# A Minibinder for a LysR Family Transcriptional Regulator

The target was a LysR family transcriptional regulator from Streptomycetaceae.

Target sequence: MLELRHFQVLRAIAHEGSLAGAARALRYTQPTVTYHLTTLESHFGAPLFHRGPRGAALTEVGKALLPHAEAVDFRPPIAPRATRASSTWPP

Starting binder: SDLKWFIKEFDKLKERVKKLKKAKSEEEEEEILKDIYSDLKEVVEKQSPREIEKFKKLFSPMVKAQGVSESQKNKAMSILEELMKEKNQ

Here is the predicted structure of the unmutated complex.
């Protein structure tokens, strides 16, 4: 079952260029990032990244999926303020 | 939201394709293909041509991953291609 966090992981890897970079940005362990990426790739039936010594680059399937992830607020909530919480994810 | 709608519609199609693999007769296969047509028509009608081209790139590998026959895959893809052709005219 896909959840918002799977798309946050997709976007973070695309932005950071590596699974390790995405893990740091999301404050996840790298195994957690890999788990969420694998879940997403299984759901769509194809790899979303080409992985290699230079990091991670989007596949054609990854490029097609990424726009759906771009609407997701990447930043985690940091402060318990009502106005801030409502402004980080448009309804 | 657009993401939730997309996940819902993609999941519906994925379940249809799983059933297509399991079809035991030509009649059952045809009924499932009619369901796929109806679901794909809704997706095509609600998206721009650019969005539909990207959707095709997601749909094709998902169909293959379900392990359908080449004939079943070609039928499912032909439905999408025909709907895209109709929308662009």
């Amino acid at each position: 079952m896909l959840e918002l966090r799977h798309f946050q992981v997709l976007r973070a890897i695309a932005h950071e260029g590596s699974l390790a970079g995405a893990a740091r940005a999301l404050r996840y362990t790298q195994p957690t990032v890999t788990y969420h990426l694998t879940t997403l790739e299984s759901h769509f039936g194809a790899p979303l990244f080409h992985r290699g010594p230079r990091g991670a680059a989007l596949t054609e399937v990854g490029k097609a999926l990424l726009p759906h992830a771009e609407a997701v607020d990447f930043r985690p909530p940091i402060a318990p303020r009502a106005t801030r919480a409502s402004s980080t994810w448009p309804p | 939201s657009d993401l939730k709608w997309f996940i819902k519609e993609f999941d519906k199609l994925k379940e249809r394709v799983k059933k297509l693999k399991k079809a035991k007769s030509e009649e059952e296969e045809e009924e499932i293909l009619k369901d796929i047509y109806s679901d794909l028509k809704e997706v095509v009608e609600k998206q721009s041509p650019r969005e539909i081209e990207k959707f095709k790139k997601l749909f094709s590998p998902m169909v293959k991953a379900q392990g359908v026959s080449e004939s079943q895959k070609n039928k499912a893809m032909s439905i999408l291609e025909e709907l895209m052709k109709e929308k662009n005219q």

All structures and binding effects described here were computed, not measured.

## The contact faces of helices 1 and 3

Carrying F6K+K14R+K57D, the modelled complex appeared far less stable than that of the starting design. The binder's Phe6 had rested against target Phe44, Leu65 and His68, Lys14 had hydrogen-bonded to the backbone of target His43, and Lys57 had formed a salt bridge with target Glu60. No reliable pose remained. A charge in a nonpolar patch and an acid facing another acid were both plausible causes.

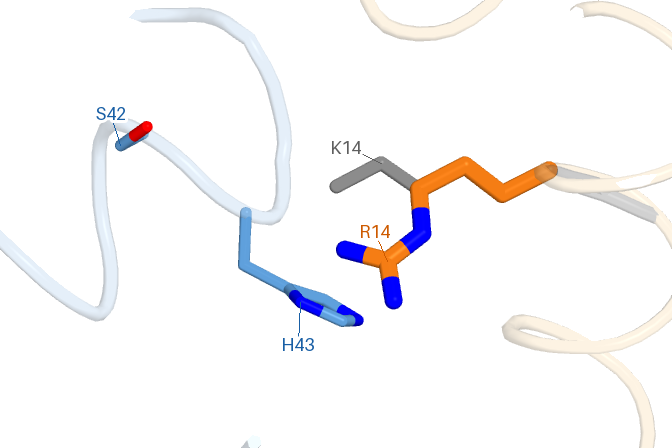
K14R overlaid on the earlier pose near target Ser42 and His43, with the old side chain gray, the new one orange and target residues blue. Throughout, dashed lines are the polar contacts of just the one model drawn; some don't hold up in repeat predictions, and the text doesn't count them.

The next variant, K14L+L58M+P61H, had a far looser predicted hold. In binder helix 3, Leu58 had packed against target Val61, Ala64 and Leu65, and Pro61 against target Ala46. Leucine at binder position 14 could offer no side-chain hydrogen bond, but without a dependable pose the three effects could not be traced.

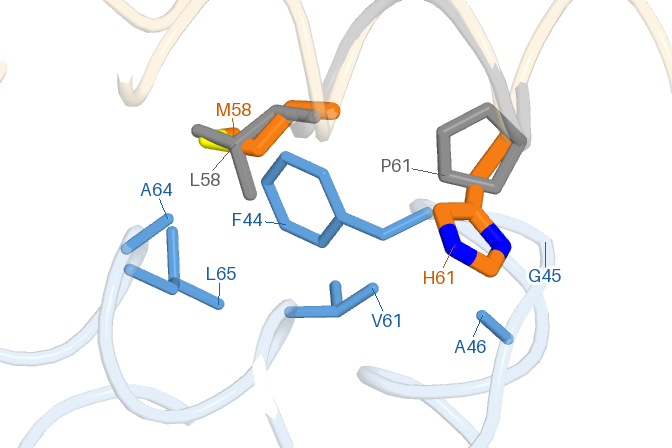
L58M and P61H overlaid on the earlier pose near target Ala46, Val61, Ala64 and Leu65.

Predicted binding with F6K+K57D+P61A worsened greatly, and the binder could not be placed with confidence. This variant again gave up the binder's aromatic ring at position 6 and its salt bridge to target Glu60, so retaining binder Lys14 was no safeguard.

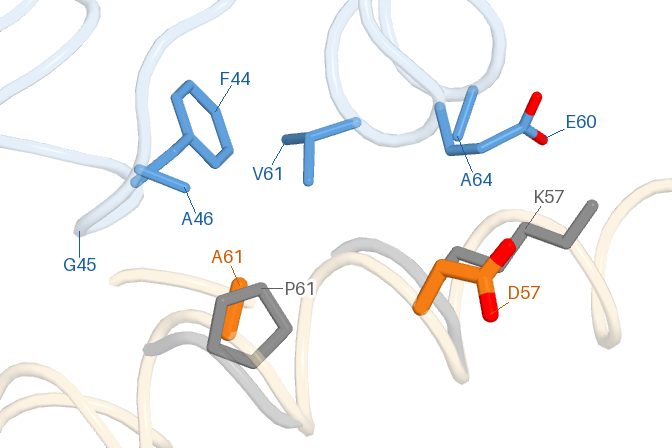
P61A and K57D overlaid on the earlier pose near target Ala46, Glu60 and Val61.

Computed affinity for P61A alone was severely compromised, again with no trustworthy pose. The binder's proline ring may have steadied the starting arrangement through its contact with target Ala46 or by shaping helix 3.

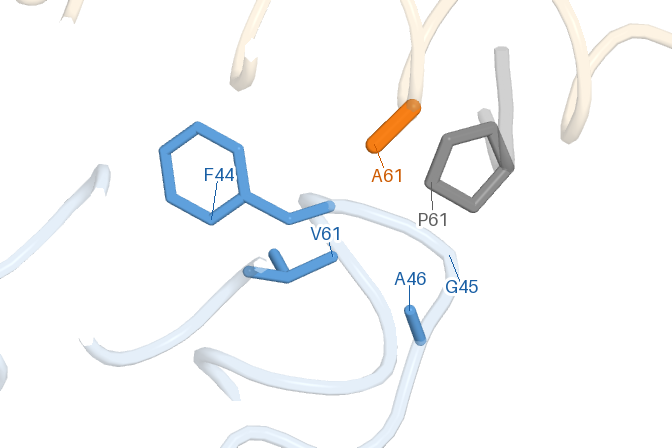
P61A beside target Phe44, Gly45, Ala46 and Val61.

With K54P, the modelled complex appeared less stable than the current lead. Proline touched target Ala64 as lysine had, but binder Phe6 lost target Leu65, and binder Phe10 lost target His43. Constraining the backbone of helix 3 may have disturbed the seating of helix 1.

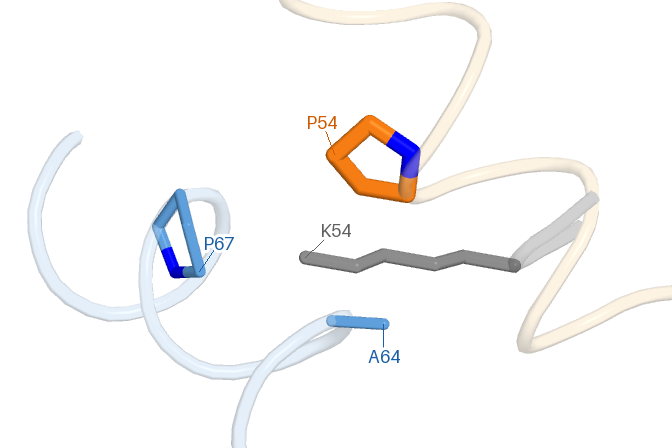
K54P beside target Ala64 and Pro67.

The replacements F10N+D11T+L58A loosened the predicted hold. Binder Asn10 still met target Phe44 and hydrogen-bonded to target His43, but Thr11 lost the aspartate's bond to that histidine. Binder Ala58 only grazed the surface that leucine had covered, and neighbouring helix 3 contacts, including the salt bridge, disappeared. Reduced nonpolar bulk was a likely contributor. The starting design remained the current lead.

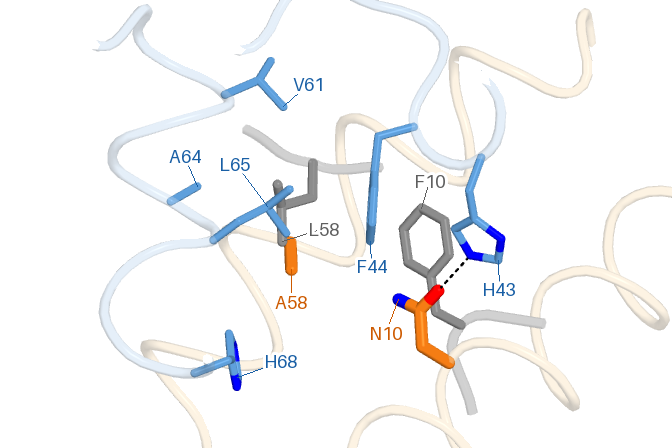
L58A and F10N among target His43, Phe44, Ala64 and Leu65.

## The surface around target His68

Predicted binding with F6H+R16F+P61A improved, and this variant became the current lead. The pose shifted: binder His6 lay against target Val72, away from the old phenylalanine site, while binder Phe10 gained target Phe7 and His68. Binder Ala61 met target Val61 in place of Ala46, and position 16 made no lasting contact before or after. P61A had been very costly alone, so its effect apparently depended on the accompanying replacements and the pose.

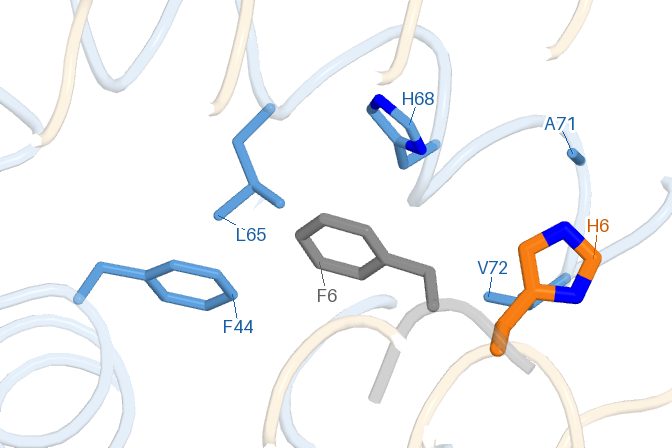
F6H among target Phe44, Leu65, His68, Ala71 and Val72.

Computed affinity for K46A+K54P+K57N was compromised. Binder Pro54 kept the packing and backbone hydrogen bond with target His68 but lost lysine's contact with target Pro67. Binder position 46 stayed off the interface, and 57 at its fringe. New hydrogen bonds elsewhere did not compensate, again suggesting that proline suited position 54 poorly.

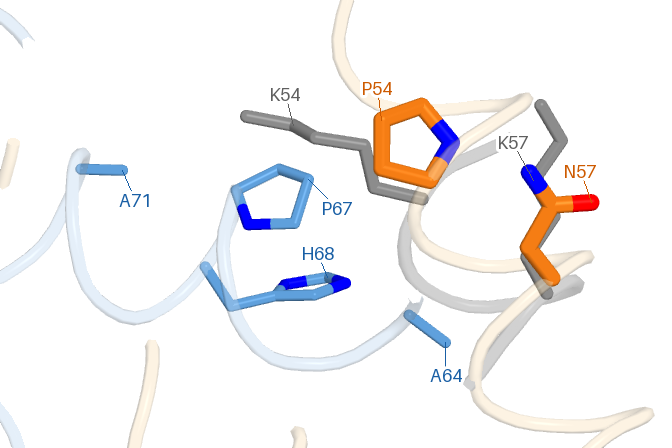
K54P and K57N near target Ala64, Pro67 and His68.

Carrying L3I+F10T+K54F, the modelled complex appeared far less stable and had no well-defined pose. Binder Leu3 had contacted target Leu4, Phe7 and Val72, while binder Phe10 had spanned target Leu2, Phe7, Phe44 and His68. Small, polar threonine probably could not fill that space, although the other replacements also altered contact residues.

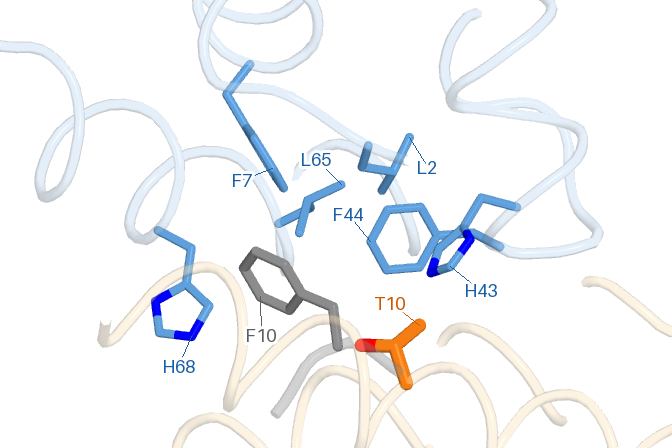
F10T among target Leu2, Phe7, Phe44 and His68.

The replacements Q47L+K57N+V63A tightened the predicted hold and were carried forward. Binder positions 47, in a loop, and 63, in helix 3, had no persistent target contact in either form, and Asn57 merely brushed target Ala64, as lysine had. The contacts did not explain the gain.

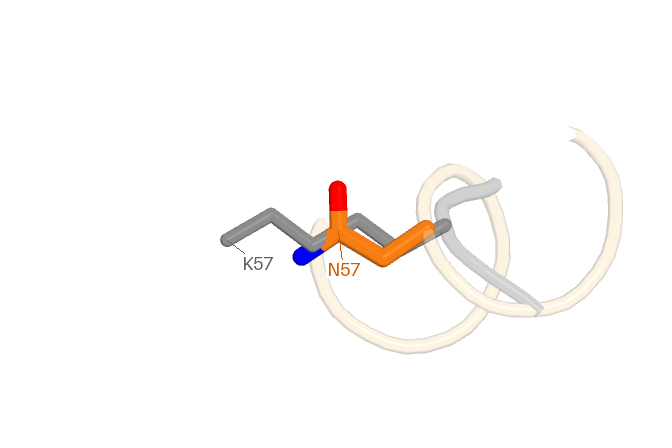
K57N, with no target residue near enough to be drawn.

## Target Phe44 and the adjoining loop

Predicted binding with N57S+A61N+Q66K worsened sharply, leaving no credible pose. Binder Ala61 had sat against target Val61, and binder Gln66 had touched target Gly45 while hydrogen-bonding to the backbone of target Phe44. The larger, polar asparagine may have fitted poorly against valine, but it was not tested alone.

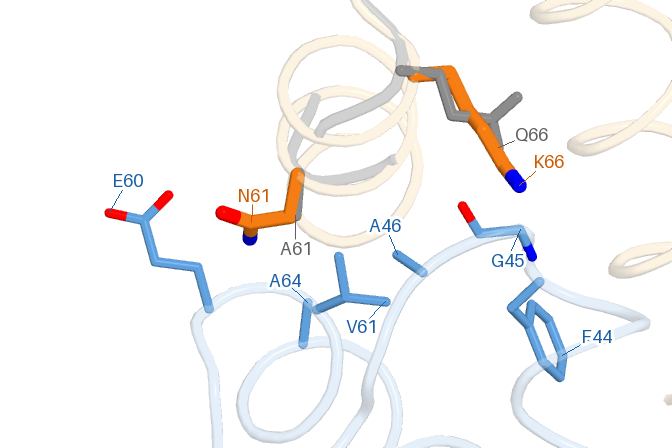
A61N and Q66K overlaid on the earlier pose near target Phe44, Gly45 and Val61.

Computed affinity for F10Y+K64D+Q66R was essentially unaltered, and the current lead was retained. Binder Tyr10 kept the aromatic contacts and added a hydrogen bond to target His68, but lost target Leu65. Binder Arg66 gave up the bond to target Phe44, while position 64 stayed out of contact. Gains and losses may have cancelled.

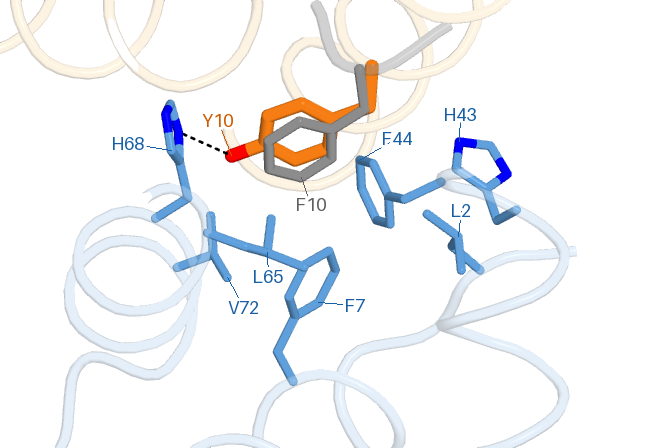
F10Y among target Phe7, Phe44, Leu65 and His68.

With I7N+F10L+N57V, the modelled complex appeared far less stable. Binder Asn7 added a hydrogen bond to the backbone of target Leu2, and Val57 settled against target Ala64. However, binder Leu10 did not reach target Leu65, and Gln66 lost its packing with target Gly45. The new contacts may have been worth less than the nonpolar surface surrendered in helix 1.

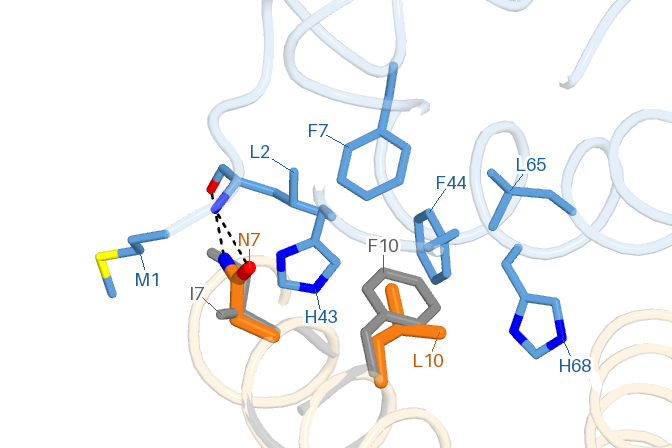
F10L and I7N near target Leu2, Phe7, Phe44 and Leu65.

## The rim and centre of the interface

The single replacement E9Q tightened the predicted hold and entered the current lead. Neither residue at this helix 1 position made a sustained target contact. Removing a negative charge may have helped, but the contacts offered no explanation.

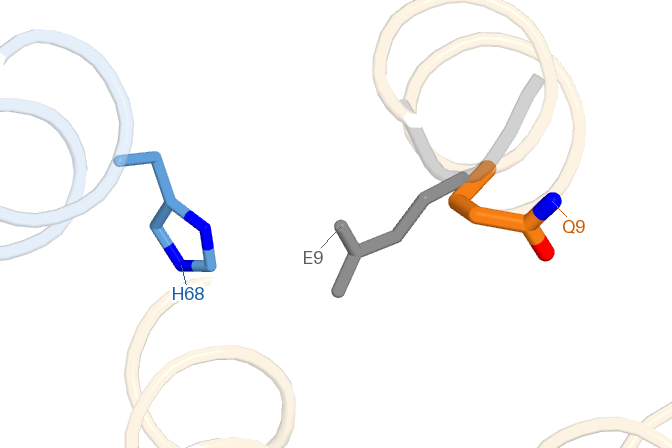
E9Q near target His68.

Predicted binding with Q9A+I52A+N57D worsened. Binder positions 9 and 52 remained out of contact, and Asp57 skimmed target Ala64 as asparagine had. With the contacts unchanged, the added negative charge or poorer packing within the binder could only be suspected.

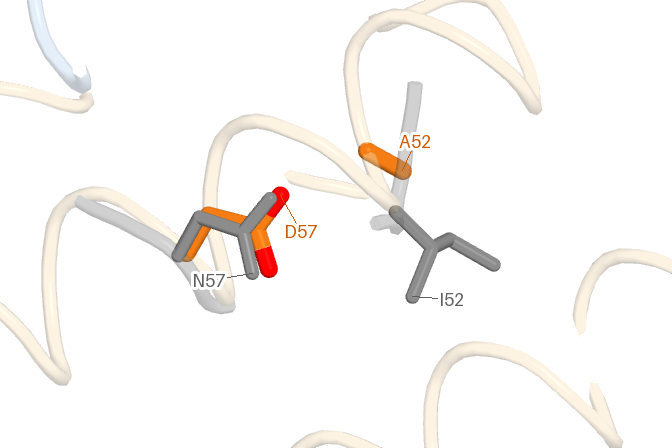
N57D and I52A, with no target residue within drawing range.

Computed affinity for D2N+Q66K+Q72L improved, making this variant the current lead. Where aspartate had found no steady partner, binder Asn2 hydrogen-bonded to the backbone of target Ala71 and lay against target Phe74. Binder Lys66 bonded to the backbone of target Gly45 instead of Phe44, while binder Leu72 stayed off the interface. Binder Lys14 also bonded to the backbone of target His43, although binder Leu3 and Phe55 lost some contacts. The added hydrogen bonds plausibly helped, but no replacement could be credited alone.

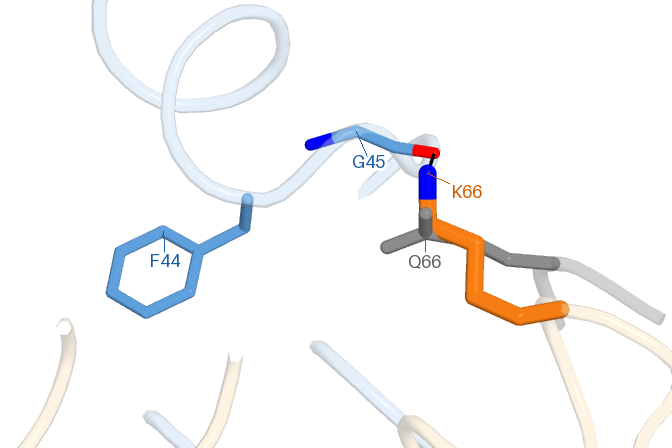
Q66K beside target Phe44 and Gly45.

Carrying F10E+D11I+L58K, the modelled complex appeared far less stable, with no reliable pose. Binder Phe10 had covered target Phe7, Phe44, Leu65 and His68, and binder Leu58 had covered target Ala64, Leu65 and His68. Binder Asp11 had scarcely reached target His43. Burying charges against this largely nonpolar centre probably cost too much in lost hydration.

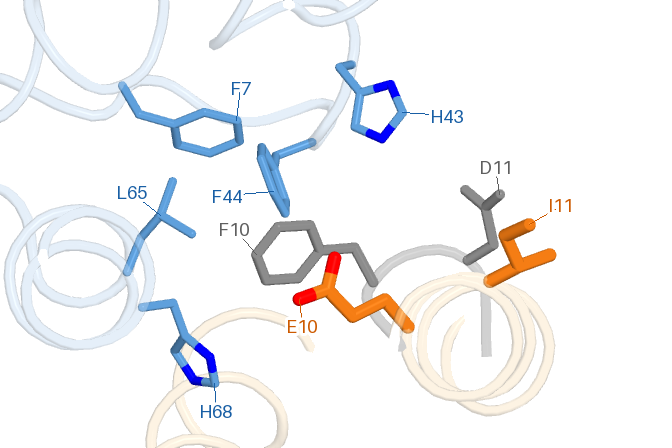
F10E and D11I overlaid on the earlier pose near target Phe7, His43, Phe44 and Leu65.

## The interface as a whole

The best design carried D2N+F6H+E9Q+R16F+Q47L+K57N+P61A+V63A+Q66K+Q72L. It was predicted to bind far better than the starting design, through a confidently modelled interface.

Final binder: SNLKWHIKQFDKLKEFVKKLKKAKSEEEEEEILKDIYSDLKEVVEKLSPREIEKFKNLFSAMAKAKGVSESLKNKAMSILEELMKEKNQ

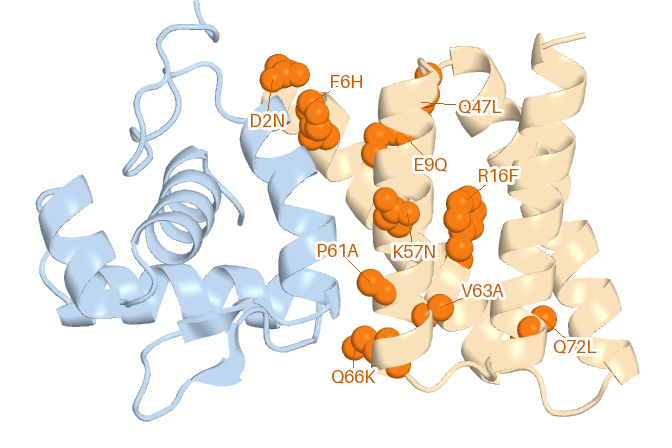
The final complex, with the target pale blue, the binder pale orange and side chains that differ from the start as orange spheres.

The predictions favored a nonpolar centre, with an aromatic ring at binder position 10 and leucine at 58 together covering target Phe7, Phe44, Ala64, Leu65 and His68. Binder Leu3 and Ile7 extended this packing toward the target's N-terminus, and binder Met62 met target Phe44. In the shifted pose, binder His6 lay against target Ala71 and Val72, and the small binder Ala61 against target Val61.

At the rim, they favored side chains able to hydrogen-bond to the target's backbone: binder Asn2, Lys14 and Lys66 reached target Ala71, His43 and Gly45, respectively. They also favored keeping binder Lys54 against target Pro67 and His68, and glutamine over glutamate at binder position 9.

They disfavored proline at binder position 54 and variants with small or charged residues at 10 and 58, lysine at 6 or aspartate at 57, although only the proline was tested alone. Preferences also depended on context, since P61A and Q66K each appeared both in a variant predicted to bind far worse and in the best design.